User: The surface in question is a greasy helix near the beginning of the target's chain, with a patch of positively charged side chains beside one end. The target is a DUF1499 domain-containing protein from Bradyrhizobium, shown here possibly as just one domain.
Target sequence: MRLGLYGVIAIAVASFYVYGELDKRLNFRPIDARVSSVKEQCYMEKTEGARSSTSDLLPCELTELLARHHPKWLGADIKHKIEIRFAYISPVDGAAHESDLQLAAYPDNRQLSSGDIFPVQASRKEANRTRANDWVDRWLGRHAPKRASI
The starting binder is a minibinder of 93 residues.
Starting binder sequence: HKLIEILIEEIIENIIFLKILKKMEKIVLGKMEKDMKEVLKERREAGEDKEEVEEDERDAKKLYNFLKNIYELGKKMLIIMIIENIIEIKKLQ

Predicted starting complex, target first:
């Protein structure tokens, strides 16, 4: 039994992960962004034993009908893909930029519409680069700007 | 006694792993601290807000300490495994 070897490997993996998370936090800051548009699509995922099947992206209403009635997709899980386009002021140049995020769920499980404000992480090095908050941002209390920026 | 030989081999392996973890800890945490200081120095020299830099430094230190605690746990667990094998050998003698 090589429990000690697995422990060393796990710590090495943790080291790479934590180092990457450190780098992300030093090079991004939270800002408020204004939603320009939202597009929500769905797909079905069904696991039968060792096999998994996924459908193409479809209107969410259609996936609900197929999961209820279609023999192939009966009882399938419905997954979401949410594209949020938004505008923000980049800390790199102080100018307005537009970007987008592709998410499996709305941030904080709150549906967003055009004109809404939500927090994103903006790059300190590249004016056009953003990312969504993750659990590390929330753990550190960095998931929203501490002072209103819009 | 075959079982005793196995337990001794495990002790030797875990001592080696403990030395590896200590070396990894020194290298990894040292590099993290160095890189953290370099990035924050560059941001100070670029004229970024002093309070914002200090907040990011505190957040970065949380991640550093999180990893440091993982290394301490790993070292402690290896020491416990070595001690358990020593105790088992004494039971067999």
């Amino acid at each position: 039994m090589r429990l000690g070897l697995y422990g060393v490997i796990a710590i090495a993996v943790a080291s790479f992960y934590v180092y990457g998370e450190l780098d992300k936090r030093l090079n991004f800051r939270p800002i408020d962004a204004r939603v320009s548009s939202v597009k929500e699509q769905c797909y079905m995922e069904k696991t039968e034993g060792a096999r998994s099947s996924t459908s193409d992206l479809l209107p969410c209403e259609l996936t609900e009908l197929l999961a209820r009635h279609h023999p192939k997709w009966l009882g399938a899980d419905i997954k979401h893909k949410i594209e949020i386009r938004f505008a923000y002021i980049s800390p790199v140049d102080g100018a307005a930029h537009e970007s987008d995020l592709q998410l499996a769920a709305y941030p904080d499980n709150r549906q967003l519409s055009s004109g809404d404000i939500f927090p994103v992480q903006a790059s300190r090095k590249e004016a056009n680069r953003t990312r969504a908050n993750d659990w590390v941002d929330r753990w550190l209390g960095r998931h929203a700007p501490k002072r209103a920026s819009i | 006694h075959k079982l005793i030989e196995i337990l001794i081999e495990e002790i030797i392996e875990n001592i080696i792993f403990l030395k590896i973890l200590k070396k990894m800890e020194k290298i990894v945490l040292g590099k993290m601290e160095k890189d953290m200081k370099e990035v924050l120095k560059e941001r100070r020299e670029a004229g970024e807000d002093k309070e914002e830099v200090e907040e990011d430094e505190r957040d970065a230190k949380k991640l550093y300490n999180f990893l440091k605690n993982i290394y301490e746990l790993g070292k402690k667990m290896l020491i416990i495994m070595i001690i358990e094998n020593i105790i088992e050998i004494k039971k067999l003698q």
How does the binder cover that surface?

Advisor: With two long helices. From the binder's first helix, F17, L21, M24, V28 and M32 run along the target's helix from G4 to L22, and V39 and L40 reach target L26. From the second, L63, F66, L67, I70 and Y71 cover the same target helix, between I11 and L22. The charged patch is target R29, R124, R142 and K146, which faces binder E48, E52, E55, D56 and D59. Binder R43 sits close by and hydrogen-bonds to the backbone of target L26.

All of this is computed: the structures, and every judgment of better or worse, come from a structure prediction model's rating of the interface, not from a lab. A candidate becomes the parent sequence only if it is predicted to bind better; otherwise the parent stays as it is.

User: Take R43→K/L67→M first, one substitution in each helix. What happens?

Advisor: The candidate is predicted to bind worse. In the parent sequence, R43 holds the backbone of target L26 and lies against target R124. K43 keeps only the unfavorable closeness to R124, a like charge. M67 still covers target S15 and V18 and adds A14, so the loss at R43 is the likelier reason, though the two substitutions are not separated.

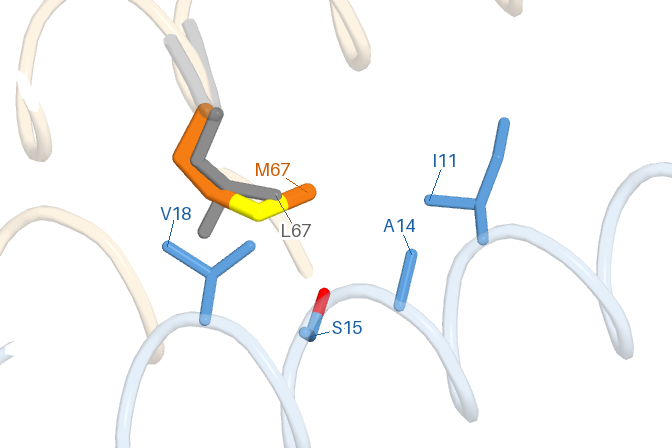
L67→M beside target I11, A14, S15 and V18, with the old side chain in gray, the new one in orange and the target's residues in blue. Throughout, dashed lines are the polar contacts of just the one model drawn; a bond that most other predictions lack is treated as absent in the text.

User: And E52→R/L67→F, both in the second helix?

Advisor: Predicted affinity falls sharply. E52 forms salt bridges with target R29 and R124, whereas R52 puts a positive charge next to R29. That repulsion probably contributes. F67 touches target A14, S15 and V18, but its neighbor F66 shifts from V18 to target W139, so the bulkier ring may also play a part.

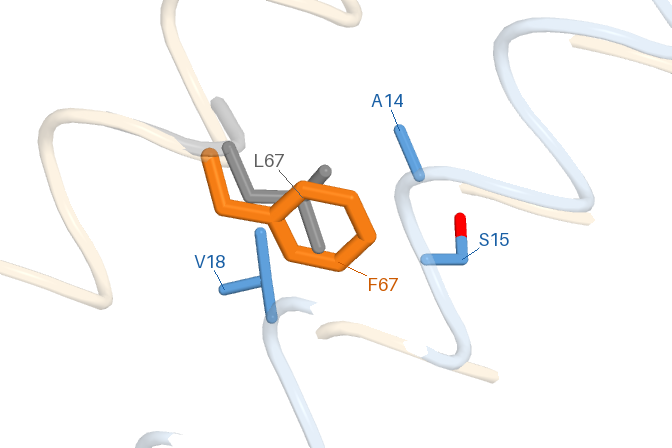
L67→F beside target A14, S15 and V18.

User: What about V39→T/K62→W? One makes the first helix more polar, and the other puts a large aromatic on the second.

Advisor: This candidate scores above the parent sequence and replaces it, so T39 and W62 are carried forward. The contacts don't explain the gain well. T39 rests on target L26 just as V39 did, and W62 stays on target L140 as K62 did. R43 adds a hydrogen bond to the backbone of target R25, but E55 loses its salt bridge with K146 and D56 loses the one with R142. Which substitution helps is not shown.

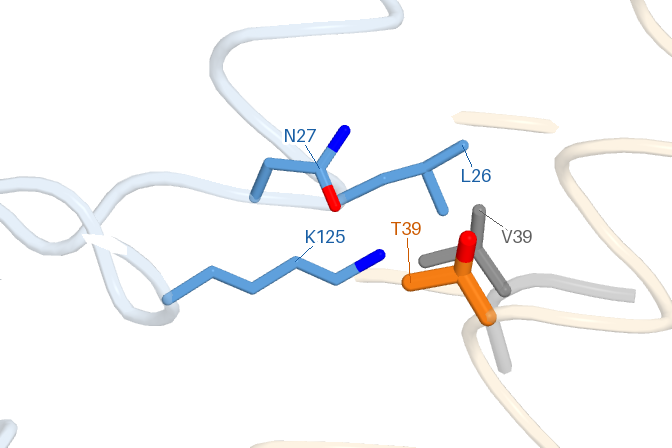
V39→T beside target L26, N27 and K125.

User: On that new parent, how does V28→P/R43→V do?

Advisor: Far worse, by prediction. V28 packs against target S15 in the middle of the first helix, and R43 holds the backbone of target R25 and L26. For the candidate, the model finds no binding arrangement it trusts, so there are no new contacts to read. Proline generally disrupts the middle of a helix, which is a plausible cause, but valine also removes everything R43 does with its charge and hydrogen bonds.

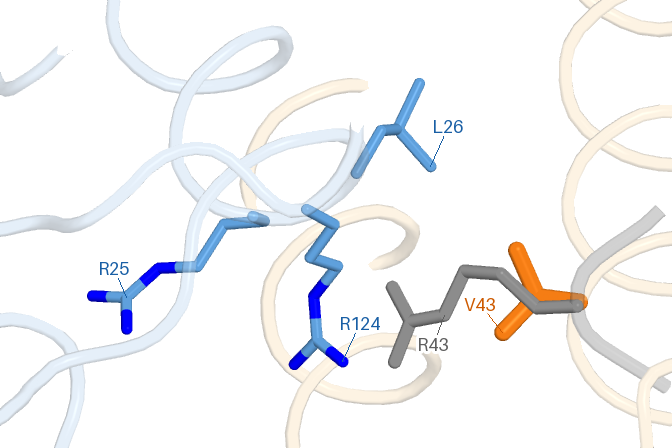
R43→V, laid onto the earlier design's pose, beside target R25, L26 and R124.

User: Now E10→N/K22→E, two charge changes on the first helix.

Advisor: Predicted affinity is essentially unchanged, and the substitutions are not kept. E10 only grazes target M1, and N10 has no lasting contact. Position 22 has none before or after. With so little touching the target at either place, a flat result is unsurprising.

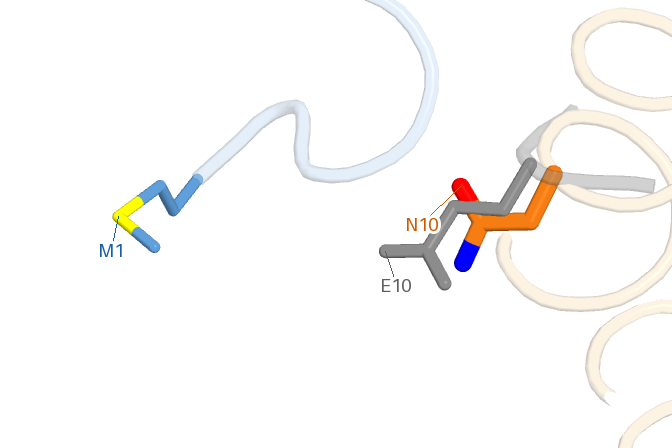
E10→N beside target M1.

User: L21→I/E48→S swaps one greasy residue for another and removes a charge from the loop between the helices. Does that matter?

Advisor: Hardly: the candidate scores level with the parent sequence, which stays in place. I21 covers target V8 and I11 exactly as L21 does, as expected from a side chain of the same size and greasiness. S48 gives up the salt bridge between E48 and target R124, apparently at little cost, perhaps because other acidic residues still face that arginine.

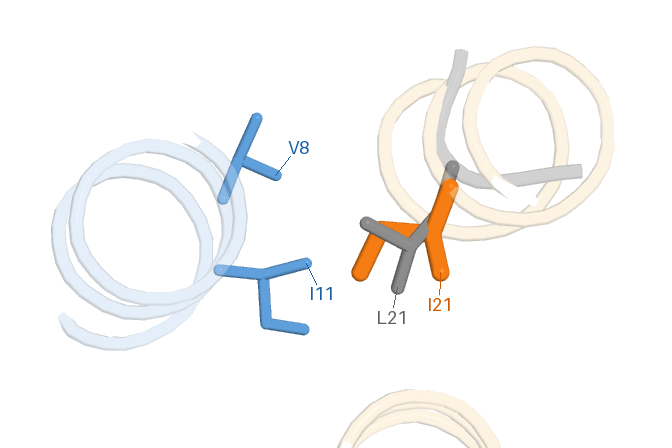
L21→I beside target V8 and I11.

User: R58→K/M81→W, both in the second helix?

Advisor: Again there is no real difference, and neither substitution is carried forward. Position 58 has no lasting contact with the target, and both residues there are positively charged. M81 packs against target L3 near the start of the target's helix, and W81 does the same. The larger ring seems to be tolerated there without adding anything.

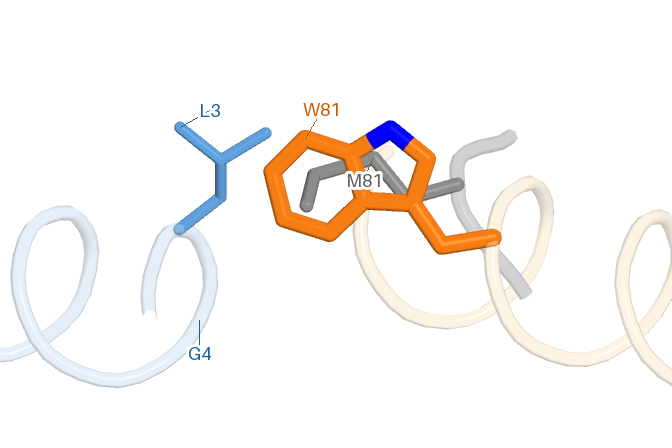
M81→W beside target L3 and G4.

User: T39→F/A60→V adds bulk in both helices. Is more contact better?

Advisor: Not here; the candidate is predicted to bind worse. F39 touches target L26 and also R124, and V60 settles on target L22 and L26, which A60 only brushes. Meanwhile L40 leaves L26, and R43 loses its hydrogen bonds to the backbone of R25 and L26. The added bulk may be crowding out its neighbors, though either substitution could be responsible.

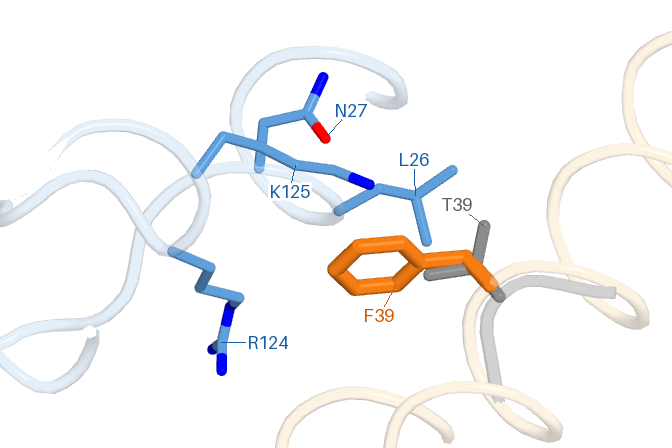
T39→F beside target L26, N27, R124 and K125.

User: L21→K/D56→Y puts a charge in the greasy stretch and takes one away from the acidic side.

Advisor: Predicted affinity drops by a large margin, and the model no longer places the binder with confidence. In the parent sequence, L21 packs on target V8 and I11, while D56 pairs with target R124. A lysine among greasy side chains is a poor match, and tyrosine cannot replace the negative charge. Both are reasonable suspects, and the candidate does not tell them apart.

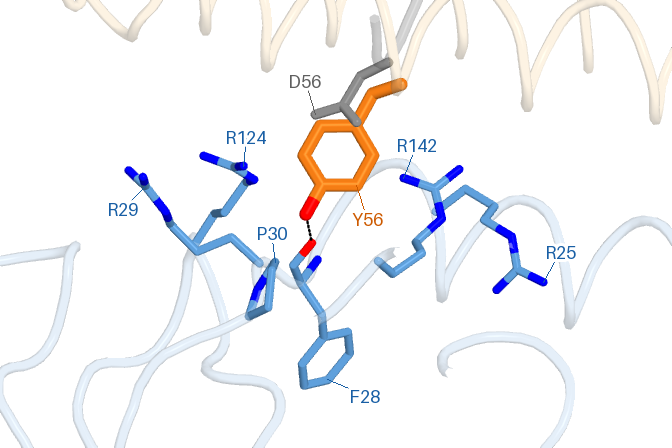
D56→Y beside target R25, F28, R29, P30, R124 and R142.

User: M36→H/E55→Y?

Advisor: It scores below the parent sequence. H36 stays on target L22, as M36 does. E55 has no lasting contact in this parent, and Y55 gains one with target L140, so direct contacts alone would not predict a loss. R43 does lose its hydrogen bond to the backbone of target R25. Histidine is more polar than methionine, which may suit a greasy neighbor less well.

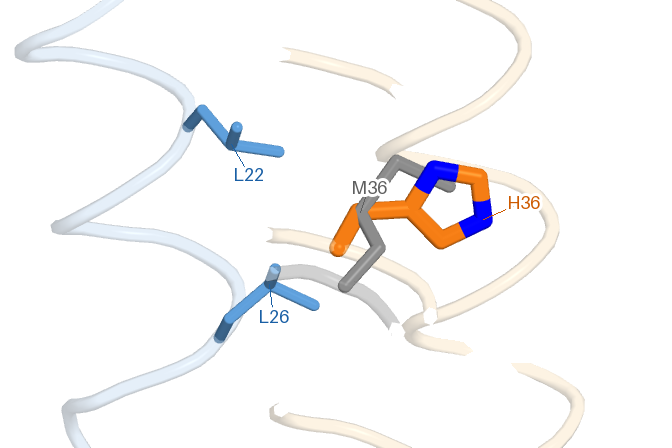
M36→H beside target L22 and L26.

User: W62→K/E88→T returns position 62 to its starting residue and alters one near the end of the binder. How does that fare?

Advisor: The candidate is predicted to bind better and becomes the new parent sequence, now with K62 and T88. K62 only grazes target L140, where W62 packed on it. In exchange, E55 regains its salt bridge with target K146, D56 regains the one with R142, and M36 reaches L26. A smaller, less greasy residue at 62 may leave room for those contacts. T88, like E88, has no lasting contact, so any share it has in the gain is unexplained.

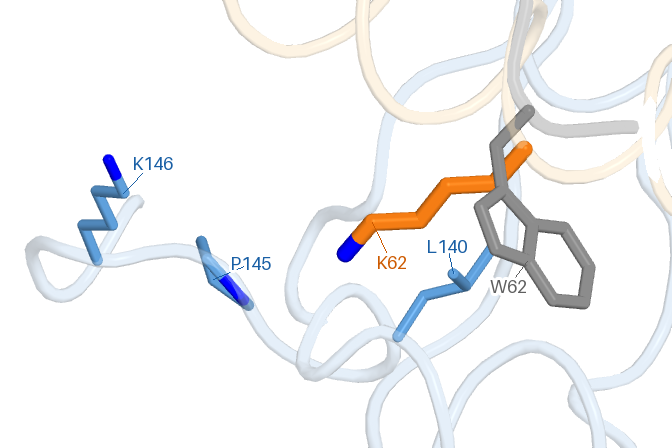
W62→K beside target L140, P145 and K146.

User: From there, E48→R/F66→Y?

Advisor: Much worse, by prediction. E48 pairs with target R124, while R48 brings a like charge near it and barely makes contact. Y66 keeps F66's place on target V18 and adds W139. Elsewhere, M36 and L40 both come off target L26. Reversing the charge beside an arginine is the plainest suspect, but the added hydroxyl on 66 cannot be cleared.

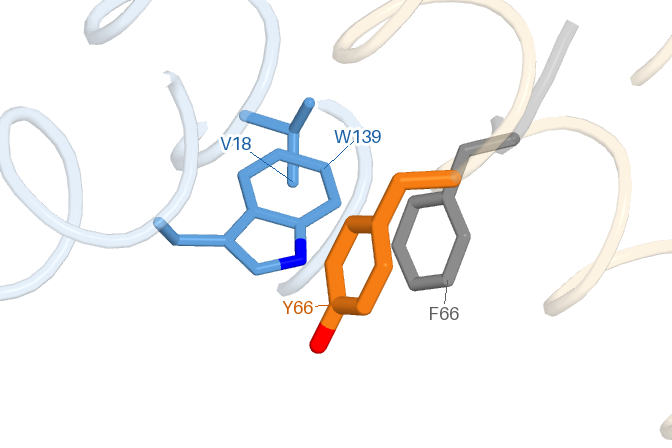
F66→Y beside target V18 and W139.

User: N14→T/E55→A trims a side chain in each helix. Does the interface notice?

Advisor: Strongly: predicted affinity falls a long way. N14 merely brushes target G4, and T14 has no lasting contact. E55 forms a salt bridge with target K146, which uncharged A55 cannot make. That is the clearest loss, although the size of the drop seems large for one salt bridge at the edge.

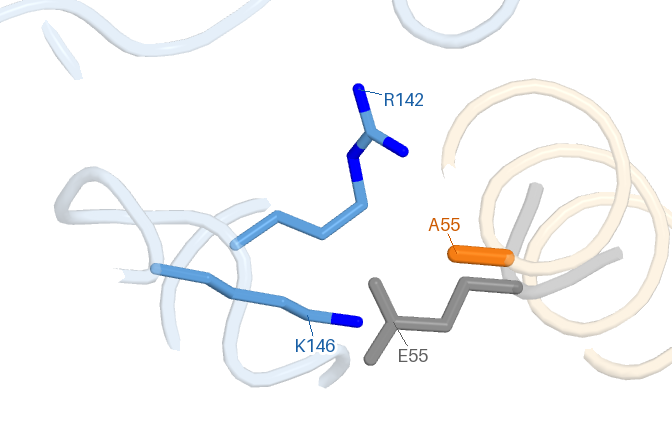
E55→A beside target R142 and K146.

User: E10→D/T39→V brings back the starting valine at 39.

Advisor: The candidate is predicted to bind far worse. D10 actually gains contact with target M1, including a hydrogen bond to its backbone, and V39 rests on target L26 just as T39 does. The visible losses lie nearby: M36 leaves L26, and R43 drops its hydrogen bond to the backbone of R25. Why such small substitutions should cost so much is not clear from the contacts.

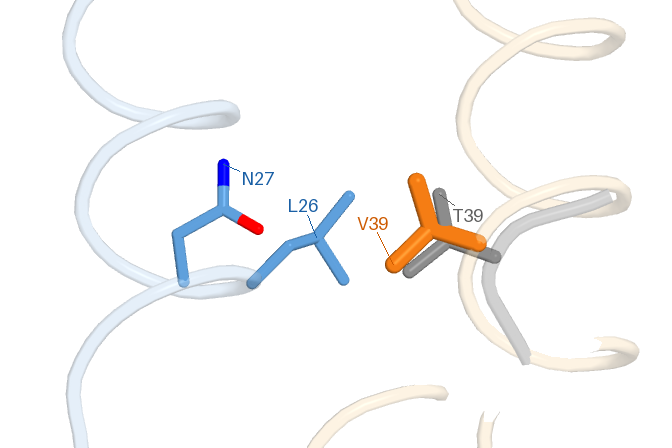
T39→V beside target L26 and N27.

User: D56→E/Y71→F looks conservative. Is it?

Advisor: Not according to the prediction, which puts it far below the parent sequence. E56 keeps both of D56's salt bridges, to target R124 and R142. F71 still packs on target I11 but lacks the hydroxyl, and the hydrogen bond between Y71 and target S15 disappears. That lost bond is a likely contributor, but the longer acid at 56 changes at the same time.

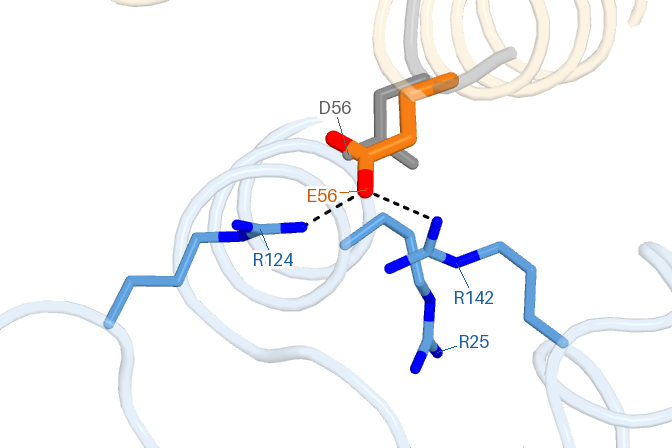
D56→E beside target R25, R124 and R142.

User: And M36→H/E55→D on this parent?

Advisor: Predicted affinity falls heavily. H36 keeps target L22 but loses L26, which M36 also covers. D55, though shorter, still pairs with target K146. R43 again lets go of the backbone of R25. The poorer greasy contact at 36 is the more visible change, but the pair is not separated.

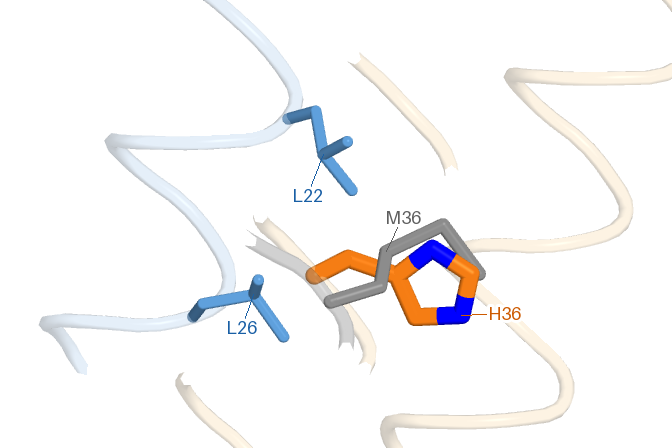
M36→H beside target L22 and L26.

User: Which design stands as the overall best?

Advisor: The parent sequence set by W62→K/E88→T. Because position 62 is back to lysine, it differs from the starting binder only by V39→T and E88→T, yet it is predicted to bind far better. Whether it binds in reality is unknown.
Final binder sequence: HKLIEILIEEIIENIIFLKILKKMEKIVLGKMEKDMKETLKERREAGEDKEEVEEDERDAKKLYNFLKNIYELGKKMLIIMIIENIITIKKLQ

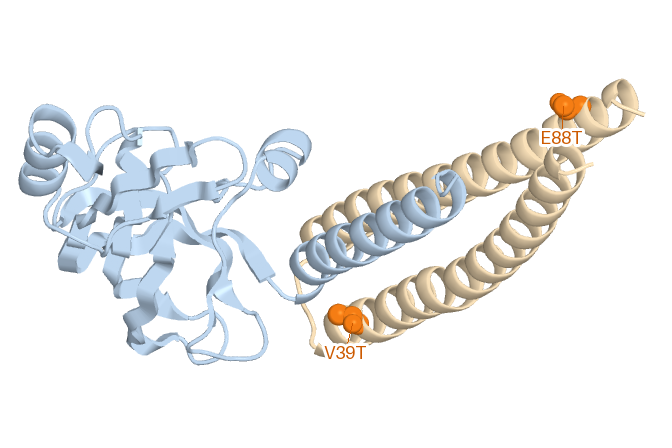
The whole final complex, with the target in pale blue, the binder in pale orange and the side chains that differ from the start as orange spheres.

User: So what does this target want from a binder?

Advisor: The predictions favor a greasy ridge that follows the target's helix, flanked by acids. Binder F17, L21, M24, V28, M32, M36 and L40 supply the ridge from the first helix, and L63, F66, L67, I70 and Y71 from the second. Position 21 accepts isoleucine, but lysine there appears in a candidate that falls far. Leucine looks best at 67, since methionine and phenylalanine both come with losses. Methionine looks better than histidine at 36, and Y71 seems worth keeping for its hydroxyl as well as its ring.

Opposite target R29, R124, R142 and K146, the predictions favor negative charge at E48, E52, E55, D56 and D59. Arginine at 48 or 52 accompanies steep drops. Serine at 48 costs little, so that acid seems useful rather than essential. E55 is less settled: its salt bridge comes and goes, even in a candidate that improves. R43 is the exception to the acidic rule, apparently earning its place through hydrogen bonds to the target's backbone.

Threonine is favored at 39 over valine or phenylalanine, for reasons the contacts leave open. Things to avoid are proline within the first helix, charge in the greasy ridge, and bulk added merely to touch more of the target. Most of these substitutions were made in pairs, so each lesson about a single position is a lead to test alone, not a settled rule.